# Nanobody design against a site-specific DNA-methyltransferase

The target is an adenine-specific DNA-methyltransferase from Enterobacteriaceae.

Target sequence: MSRFVLGNCIDVMTRIPDNAIDFILTDPPYLVGFRDRSGRTIAGDKTDEWLQPACNEMYRVLKKDALMVSFYGWNRVDRFMAAWKNAGFSVVGHLVFTKNYTSKAAYVGYRHECAYILAKGRPRLPQNPLPDVLGWKYSGNRHHPTEKPVTSLQPLIESFTHPNAIVLDPLCETQHNGSYVVMIVML

Starting nanobody, numbered sequentially along the chain: QVQLVESGGGLVQAGGSLRLSCAASGRTFSLAVMGWFRQAPGKERESVAAISWDLDITHYADSVKGRFTISRDNSKNTVYLQMNSLKPEDTAVYYCAAKEFFDGRPLSEADYWGQGTQVTVSS

Predicted starting complex, target first:
């Protein structure tokens, strides 16, 4: 069962008990006037005032010994890294999702997405670890401009969670200006 | 202001069951999370279970998973703790706690607590 909750992500997360979420998989705004794949400016990209409070809440609601996977803006990794560490997360891995197409070209043609793996406490190592380089398949249609492809992310859910796990994405972008849909998925 | 009143405690044989209730009154529209803590003599208060007021999300301490179930009835502003397969180690005073919207603190630091109800499990 999936649940979408419209509102400020920090406000919605205050409604979640401590240590209640099995896995966080999130794609926060990239902090600078970064456009989505369709060329639209993503709401909230130009400030980082929300980042530390959101990370603090993600840490509080995540179960002890559980993981978070977060995409990030590569050109602002210093801000993301500070916010994660200040919230209490440990950095335990990094993932690359390769594309078979160029998503944007500037000094280079960009052909990947990347994410950090973050830990609360000491999560158990998976028995069969995923490779840290995975494929990226465009599976979205017209739901959201920055929607991550479900088929590319399913291996993370299978590797890092269990049946009936609760997965949180507090920063699922919406069409509402400045608001995010908080997605809560019960597996 | 929110007031919390626990009920349902008592003496029960090991392997038995009890159902605790926590009724909230006052400005209950501000509540976001409610839960149960317990404290045995000479021990620190520990979390038992918690539930979101509106999101159907629960949390259980490892020591009670599979035996205890937290639930709510929002029409009665009440949270329940169904305790099955009780053990002598479950003997404690059980406290209800609640925290409001926009409070990012852990439930253990919340402002609203009941007076507690004694649960005694005899062997």
């Amino acid at each position: 069962m999936s649940r979408f909750v419209l509102g400020n992500c920090i406000d919605v997360m205050t409604r979640i008990p401590d240590n209640a979420i099995d896995f966080i998989l999130t794609d926060p705004p990239y902090l600078v006037g970064f456009r989505d794949r369709s060329g639209r400016t993503i709401a909230g990209d130009k400030t980082d005032e929300w980042l530390q409070p959101a990370c603090n809440e993600m840490y509080r609601v995540l179960k002890k010994d559980a993981l978070m996977v977060s995409f990030y803006g590569w050109n602002r990794v210093d801000r993301f890294m500070a916010a994660w560490k200040n919230a209490g997360f440990s950095v335990v891995g990094h993932l690359v999702f390769t594309k078979n197409y160029t998503s944007k070209a500037a000094y280079v043609g960009y052909r990947h997405e990347c994410a950090y793996i973050l830990a609360k406490g000491r999560p158990r190592l998976p028995q069969n670890p995923l490779p840290d380089v995975l494929g990226w398949k465009y599976s979205g249609n017209r739901h959201h401009p920055t929607e991550k492809p479900v088929t590319s992310l399913q291996p993370l859910i299978e590797s890092f969670t269990h049946p009936n796990a609760i997965v949180l994405d507090p920063l699922c972008e919406t069409q509402h200006n400045g608001s995010y849909v908080v997605m809560i998925v019960m597996l | 202001q929110v007031q919390l009143v626990e009920s349902g405690g008592g003496l029960v044989q090991a392997g038995g069951s009890l159902r605790l209730s926590c009724a909230a009154s006052g400005r209950t529209f501000s509540l976001a999370v409610m839960g149960w803590f317990r404290q045995a003599p000479g021990k620190e208060r520990e979390s038992v279970a918690a539930i979101s007021w509106d999101l159907d999300i629960t949390h259980y301490a490892d020591s009670v998973k599979g035996r205890f179930t937290i639930s709510r009835d929002n029409s009665k502003n009440t949270v329940y703790l169904q305790m099955n397969s009780l053990k002598p180690e479950d003997t404690a005073v059980y406290y209800c706690a609640a925290k409001e919207f926009f409070d990012g603190r852990p439930l253990s630091e919340a402002d609203y607590w009941g007076q507690g109800t004694q649960v005694t499990v005899s062997s």

All structures and binding effects described here are computed, not measured.

## Trial 1: Ala32 to Gly, Leu55 to Phe

Changing the binder's Ala32 (CDR1) to Gly and Leu55 (CDR2) to Phe gives a predicted loss. Without its methyl group, position 32 only grazes target Arg15. Phe55 keeps contact with Arg15 and reaches the target's Val5, Val12, Ile16 and Ile184, but loses the backbone hydrogen bond to Arg3. Either mutation could be responsible. The starting design remains the template, the best design so far.

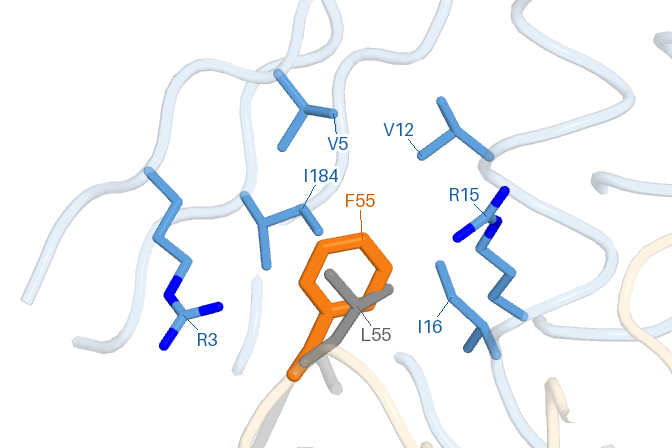
Leu55 to Phe among target Arg3, Val5, Val12, Arg15, Ile16 and Ile184, with the old side chain gray, the new one orange and target residues blue. Throughout, dashed lines are the polar contacts of just the one model drawn; some don't hold up in repeat predictions, and the text doesn't count them.

## Trial 2: Phe101 to Ile

Phe101 to Ile, in CDR3, is predicted to be helpful. The ring lay against target Arg15, whereas the smaller Ile only brushes Thr14 and Arg15. Binder His59 also loses contact with target Ala20. These sparser contacts do not explain the gain. Ile101 joins the template.

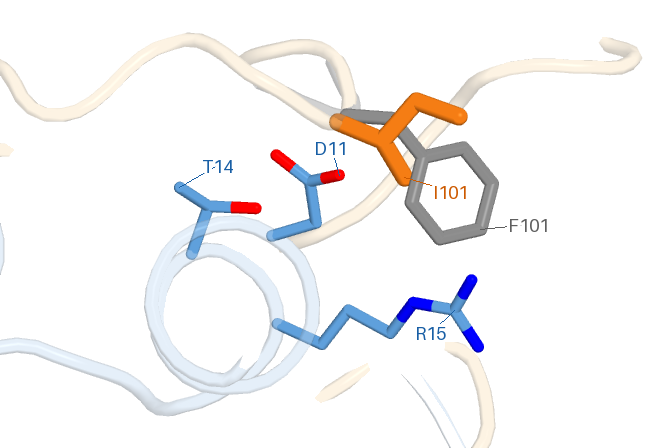
Phe101 to Ile beside target Asp11, Thr14 and Arg15.

## Trial 3: Asp54 to Leu, Asp56 to Gln

Replacing CDR2's Asp54 with Leu and Asp56 with Gln brings a large predicted loss. The aspartates formed salt bridges with target Arg15 and Arg3, respectively, and the variant has no reliable binding position. Neither replacement carries a charge to pair with arginine, a likely cause, though their separate effects are unknown. Both are discarded.

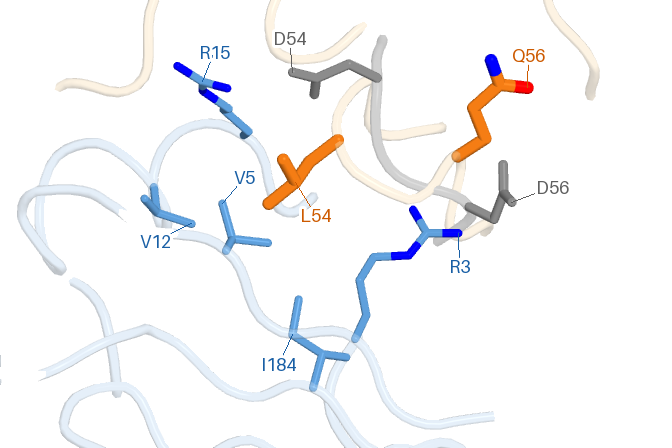
Asp54 to Leu and Asp56 to Gln, overlaid on the earlier pose near target Arg3 and Arg15.

## Trial 4: Ser52 to Leu, Gly104 to Asp

Together, Ser52 to Leu in CDR2 and Gly104 to Asp in CDR3 are predicted to be very harmful. Ser52 hydrogen-bonded to the backbone of target Arg15, and Gly104 used its own backbone to bond to target Arg60. The variant cannot be placed with confidence. Leu lacks the hydroxyl, and Asp may be repelled by target Glu57, so either could contribute. The template is unchanged.

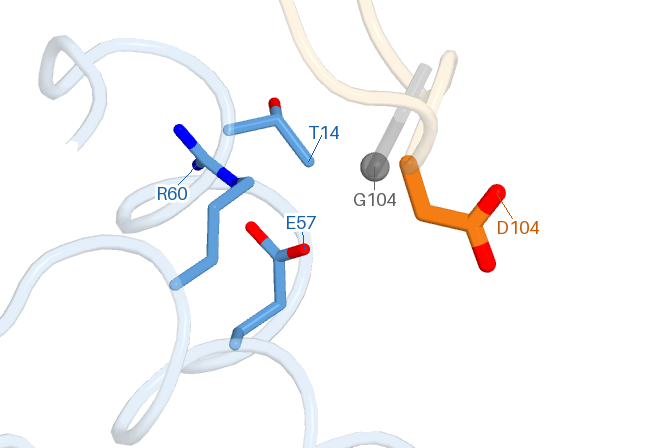
Gly104 to Asp, overlaid on the earlier pose near target Thr14, Glu57 and Arg60.

## Trial 5: Thr58 to Pro

A large predicted loss follows from changing Thr58, in CDR2, to Pro. Both residues only skim target Ala20, but the binder shifts, losing the bonds from its Ser52, Asp56 and Gly104 to target Arg15, Arg3 and Arg60. Proline's rigid ring and missing amide hydrogen may distort the backbone that supports CDR2. Thr58 stays.

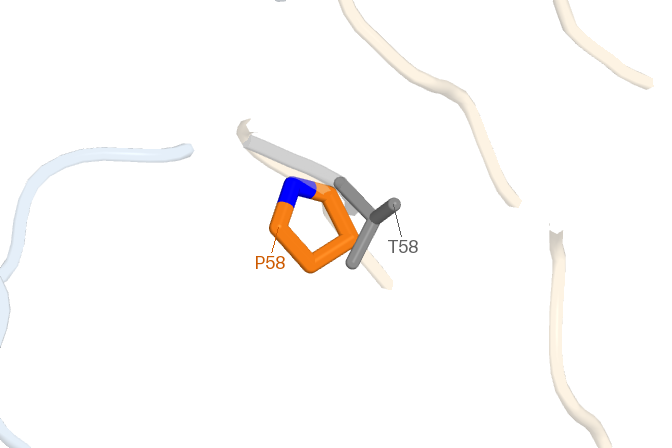
Thr58 to Pro, with no target residue close enough to draw.

## Trial 6: Ile51 to Val

Shortening Ile51 to Val in CDR2 is predicted to be harmless. Either residue makes only marginal contact with target Pro17, so the missing carbon probably matters little. Binder His59 regains contact with target Ala20 to no evident benefit, and the template keeps Ile51.

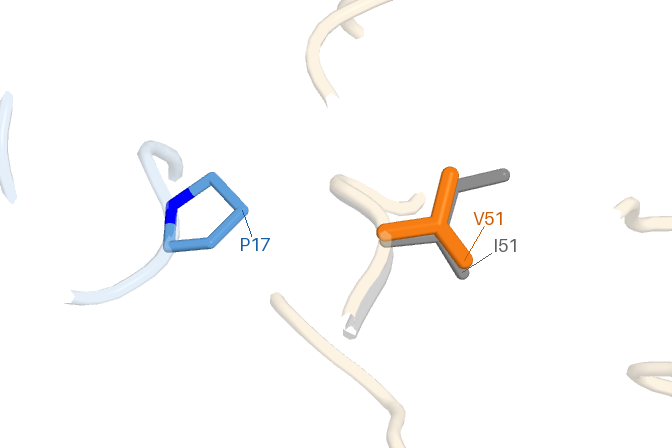
Ile51 to Val beside target Pro17.

## Trial 7: Asp54 to Trp

Asp54 to Trp, in CDR2, is predicted to be severely harmful. A bulky neutral ring replaces the salt-bridge partner of target Arg15, and no dependable pose emerges. Alongside trial 3, this suggests a need for a compact acidic residue, although charge and size are not tested separately. Asp54 is retained.

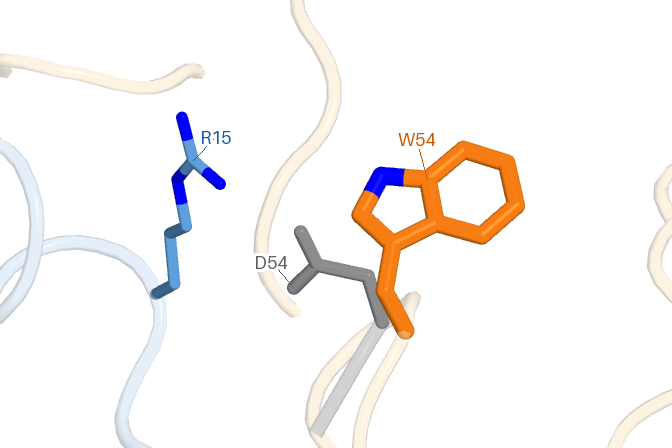
Asp54 to Trp, overlaid on the earlier pose beside target Arg15.

## Trial 8: Gly104 to Arg

Changing Gly104 to Arg in CDR3 yields a predicted gain. The backbone hydrogen bond to target Arg60 gives way to contacts with the target's helical residues Ile10 and Glu57. Arginine's long chain can cover a hydrophobic residue, and its charge may suit the acidic neighbor, though no salt bridge is modelled. Arg104 is carried forward.

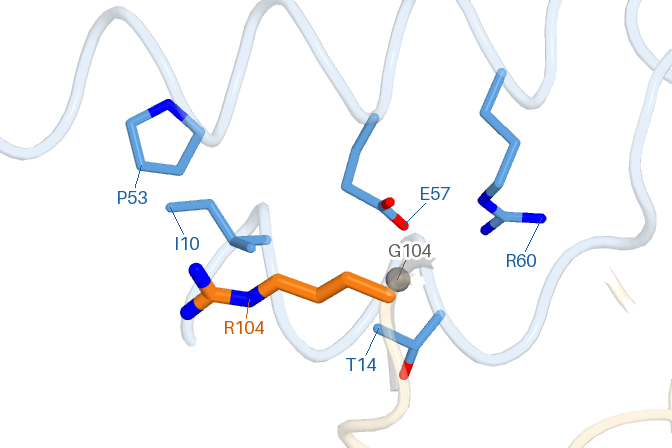
Gly104 to Arg near target Ile10, Thr14, Pro53, Glu57 and Arg60.

## Trial 9: Phe102 to Gly, Pro106 to Arg

The CDR3 pair Phe102 to Gly and Pro106 to Arg is predicted to be helpful. Position 102 gives up its ring's contact with target Asp11 but keeps its backbone hydrogen bond to Thr14. Arg106 rests against target Asp18 and Arg60, which proline scarcely reached. Binder Asp56 loses its salt bridge to target Arg3. Added contact or a more flexible loop might explain the gain, but neither mutation is isolated. Both enter the template.

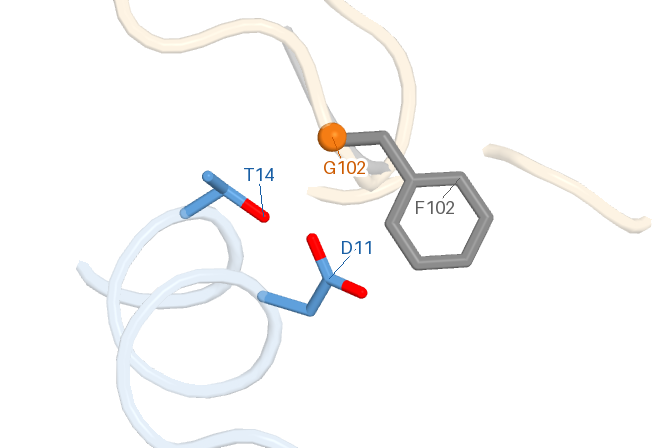
Phe102 to Gly beside target Asp11 and Thr14.

## Trial 10: Ser52 to Trp

Swapping CDR2's Ser52 for Trp causes a large predicted loss. The hydroxyl that bonded to the backbone of target Arg15 is gone, and the binder's placement becomes uncertain. As with Leu in trial 4, a larger side chain probably cannot fit this close to the target or reproduce the bond. Ser52 remains.

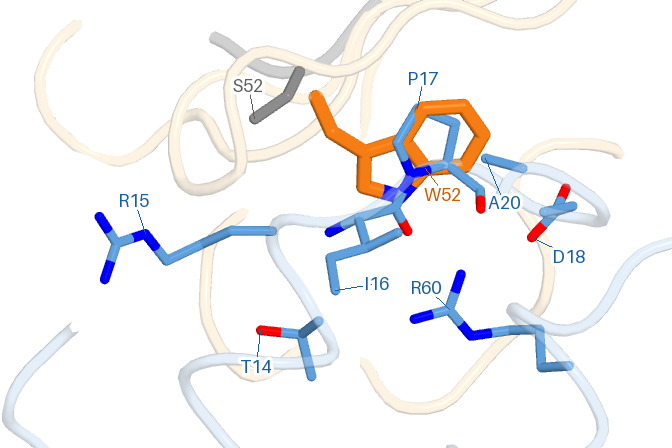
Ser52 to Trp, overlaid on the earlier pose near target Thr14, Arg15, Ile16, Pro17 and Asp18.

## Trial 11: Gly102 to Ala, Arg105 to Ser

Combining Gly102 to Ala with Arg105 to Ser, both in CDR3, is predicted to be very harmful. Gly102 made a backbone hydrogen bond to target Thr14, while Arg105 lightly touched target Asp18 and Arg60. The variant has no trustworthy pose. Since Phe102 also made that bond, alanine's size alone is a poor explanation. Arg105 may support the loop, but the cause is unresolved. Neither mutation is kept.

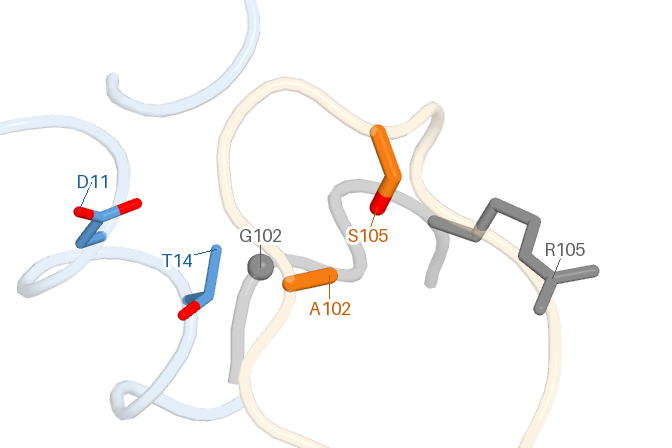
The Gly102 to Ala, Arg105 to Ser variant near target Asp11 and Thr14.

## Trial 12: Arg104 to Gly

Returning CDR3's Arg104 to Gly is predicted to be harmless. The contacts with target Ile10 and Glu57 disappear, and the backbone hydrogen bond to Arg60 returns. The advantage seen in trial 8 may therefore depend on the surrounding loop, which has since changed. With nothing gained, the template keeps Arg104.

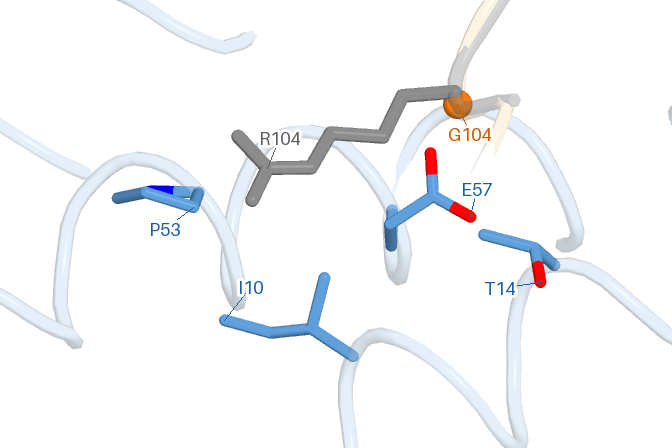
Arg104 to Gly near target Ile10, Thr14, Pro53 and Glu57.

## Trial 13: Asp103 to Gln

Asp103 to Gln, in CDR3, gives neither a predicted gain nor a loss. Both residues lie at the edge of contact with target Thr14, so the negative charge appears to contribute little. Asp103 stays.

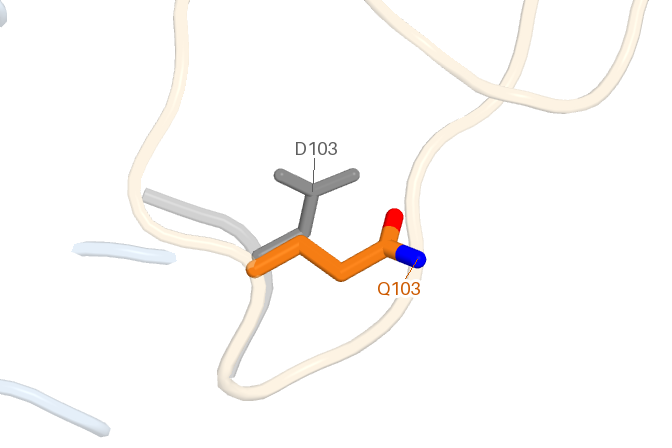
Asp103 to Gln, with no target residue within drawing range.

## Trial 14: Leu55 to Tyr, Arg104 to Phe

Pairing Leu55 to Tyr in CDR2 with Arg104 to Phe in CDR3 produces a large predicted loss. Leu55 lay against target Arg3 and Arg15, and Arg104 against target Ile10 and Glu57. No convincing pose is found for the variant. Because Gly is tolerated at 104, added bulk at either site seems a likelier cause than lost charge. Trial 1 also had a ring at 55, but neither trial isolates it. The template stands.

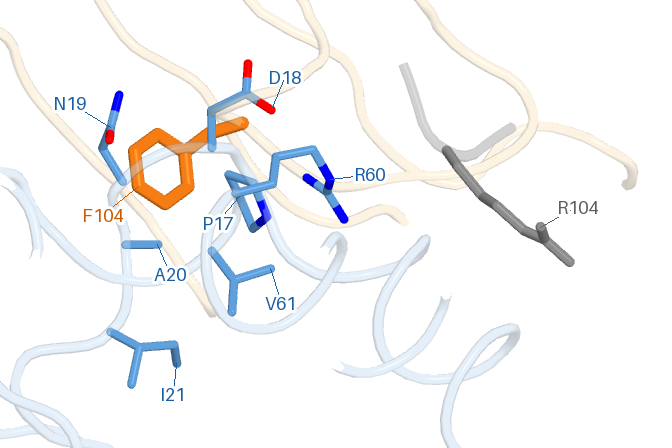
Arg104 to Phe, overlaid on the earlier pose, with target Pro17, Asp18, Asn19, Ala20 and Arg60 among the residues drawn.

## Trial 15: His59 to Gln, Ile101 to Tyr

His59 to Gln in CDR2, with Ile101 to Tyr in CDR3, is predicted to be harmless. Gln59 keeps the contact with target Ala20 but drops Asn19. Tyr101 touches target Asp11 as well as Arg15, which Ile101 contacts in the current template. Both sites may be tolerant, or the effects may cancel. Neither mutation is adopted.

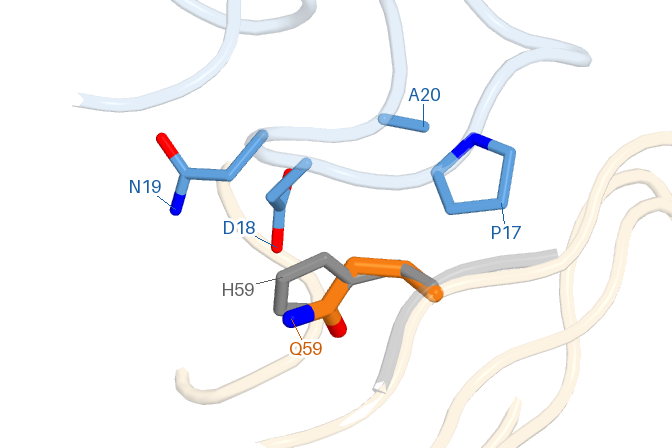
His59 to Gln beside target Pro17, Asp18, Asn19 and Ala20.

## Trial 16: Ala50 to Thr

Ala50 to Thr, in CDR2, is predicted to be neutral. Position 50 largely loses its contact with target Pro17, while binder Ser52 gains one there and Asp56 recovers its salt bridge to target Arg3. These changes may offset each other. The template keeps Ala50.

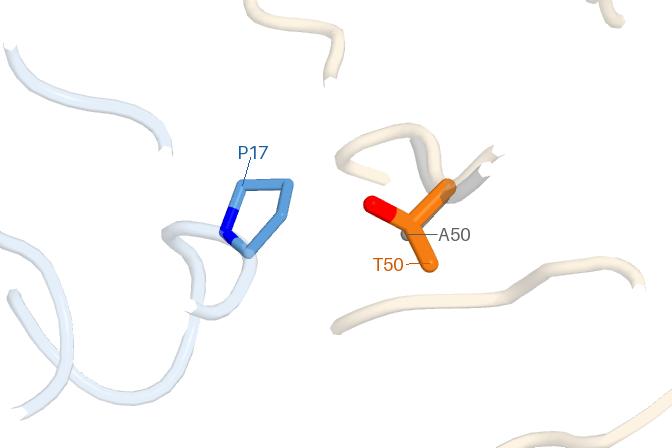
Ala50 to Thr beside target Pro17.

## Final design

The best design is the template from trial 9, carrying Phe101 to Ile, Phe102 to Gly, Gly104 to Arg and Pro106 to Arg. It shows a large predicted gain over the start, and its interface is modelled with confidence.

Final sequence: QVQLVESGGGLVQAGGSLRLSCAASGRTFSLAVMGWFRQAPGKERESVAAISWDLDITHYADSVKGRFTISRDNSKNTVYLQMNSLKPEDTAVYYCAAKEIGDRRRLSEADYWGQGTQVTVSS

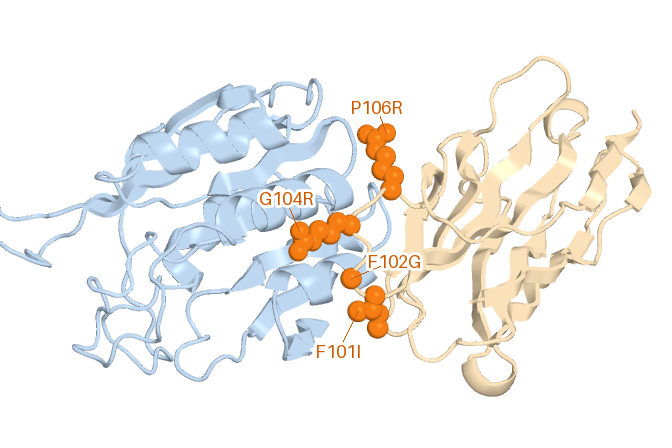
The final complex, with the target pale blue, the binder pale orange and side chains that differ from the start as orange spheres.

## What the target wants from a binder

The predictions favor an interface centered on target Arg15. The binder meets it with an acidic Asp54, a small hydroxyl-bearing Ser52, and nonpolar residues at 32, 33, 55 and 101. Binder Val33, Ala50 and Ile57 cover target Pro17, with Ile57 extending to Ile16 and Ile184. The salt bridge from binder Asp56 to target Arg3 appears dispensable.

CDR3 offers the most room for predicted gains. The favored loop has Ile at 101, Gly at 102 paired with Arg at 106, and backbone hydrogen bonds from 102 and 107 to target Thr14 and Asp18. Once that pair is present, Arg and Gly serve about equally at 104. Modest changes at 50, 51 and 103 make little difference.

The predictions argue against bulky replacements for binder Ser52 or Asp54, and against proline at 58. Aromatic residues at 55, Gly at 32, Asp or Phe at 104, Ala at 102 and Ser at 105 also warrant caution, although each appears only in a paired mutation with a predicted loss.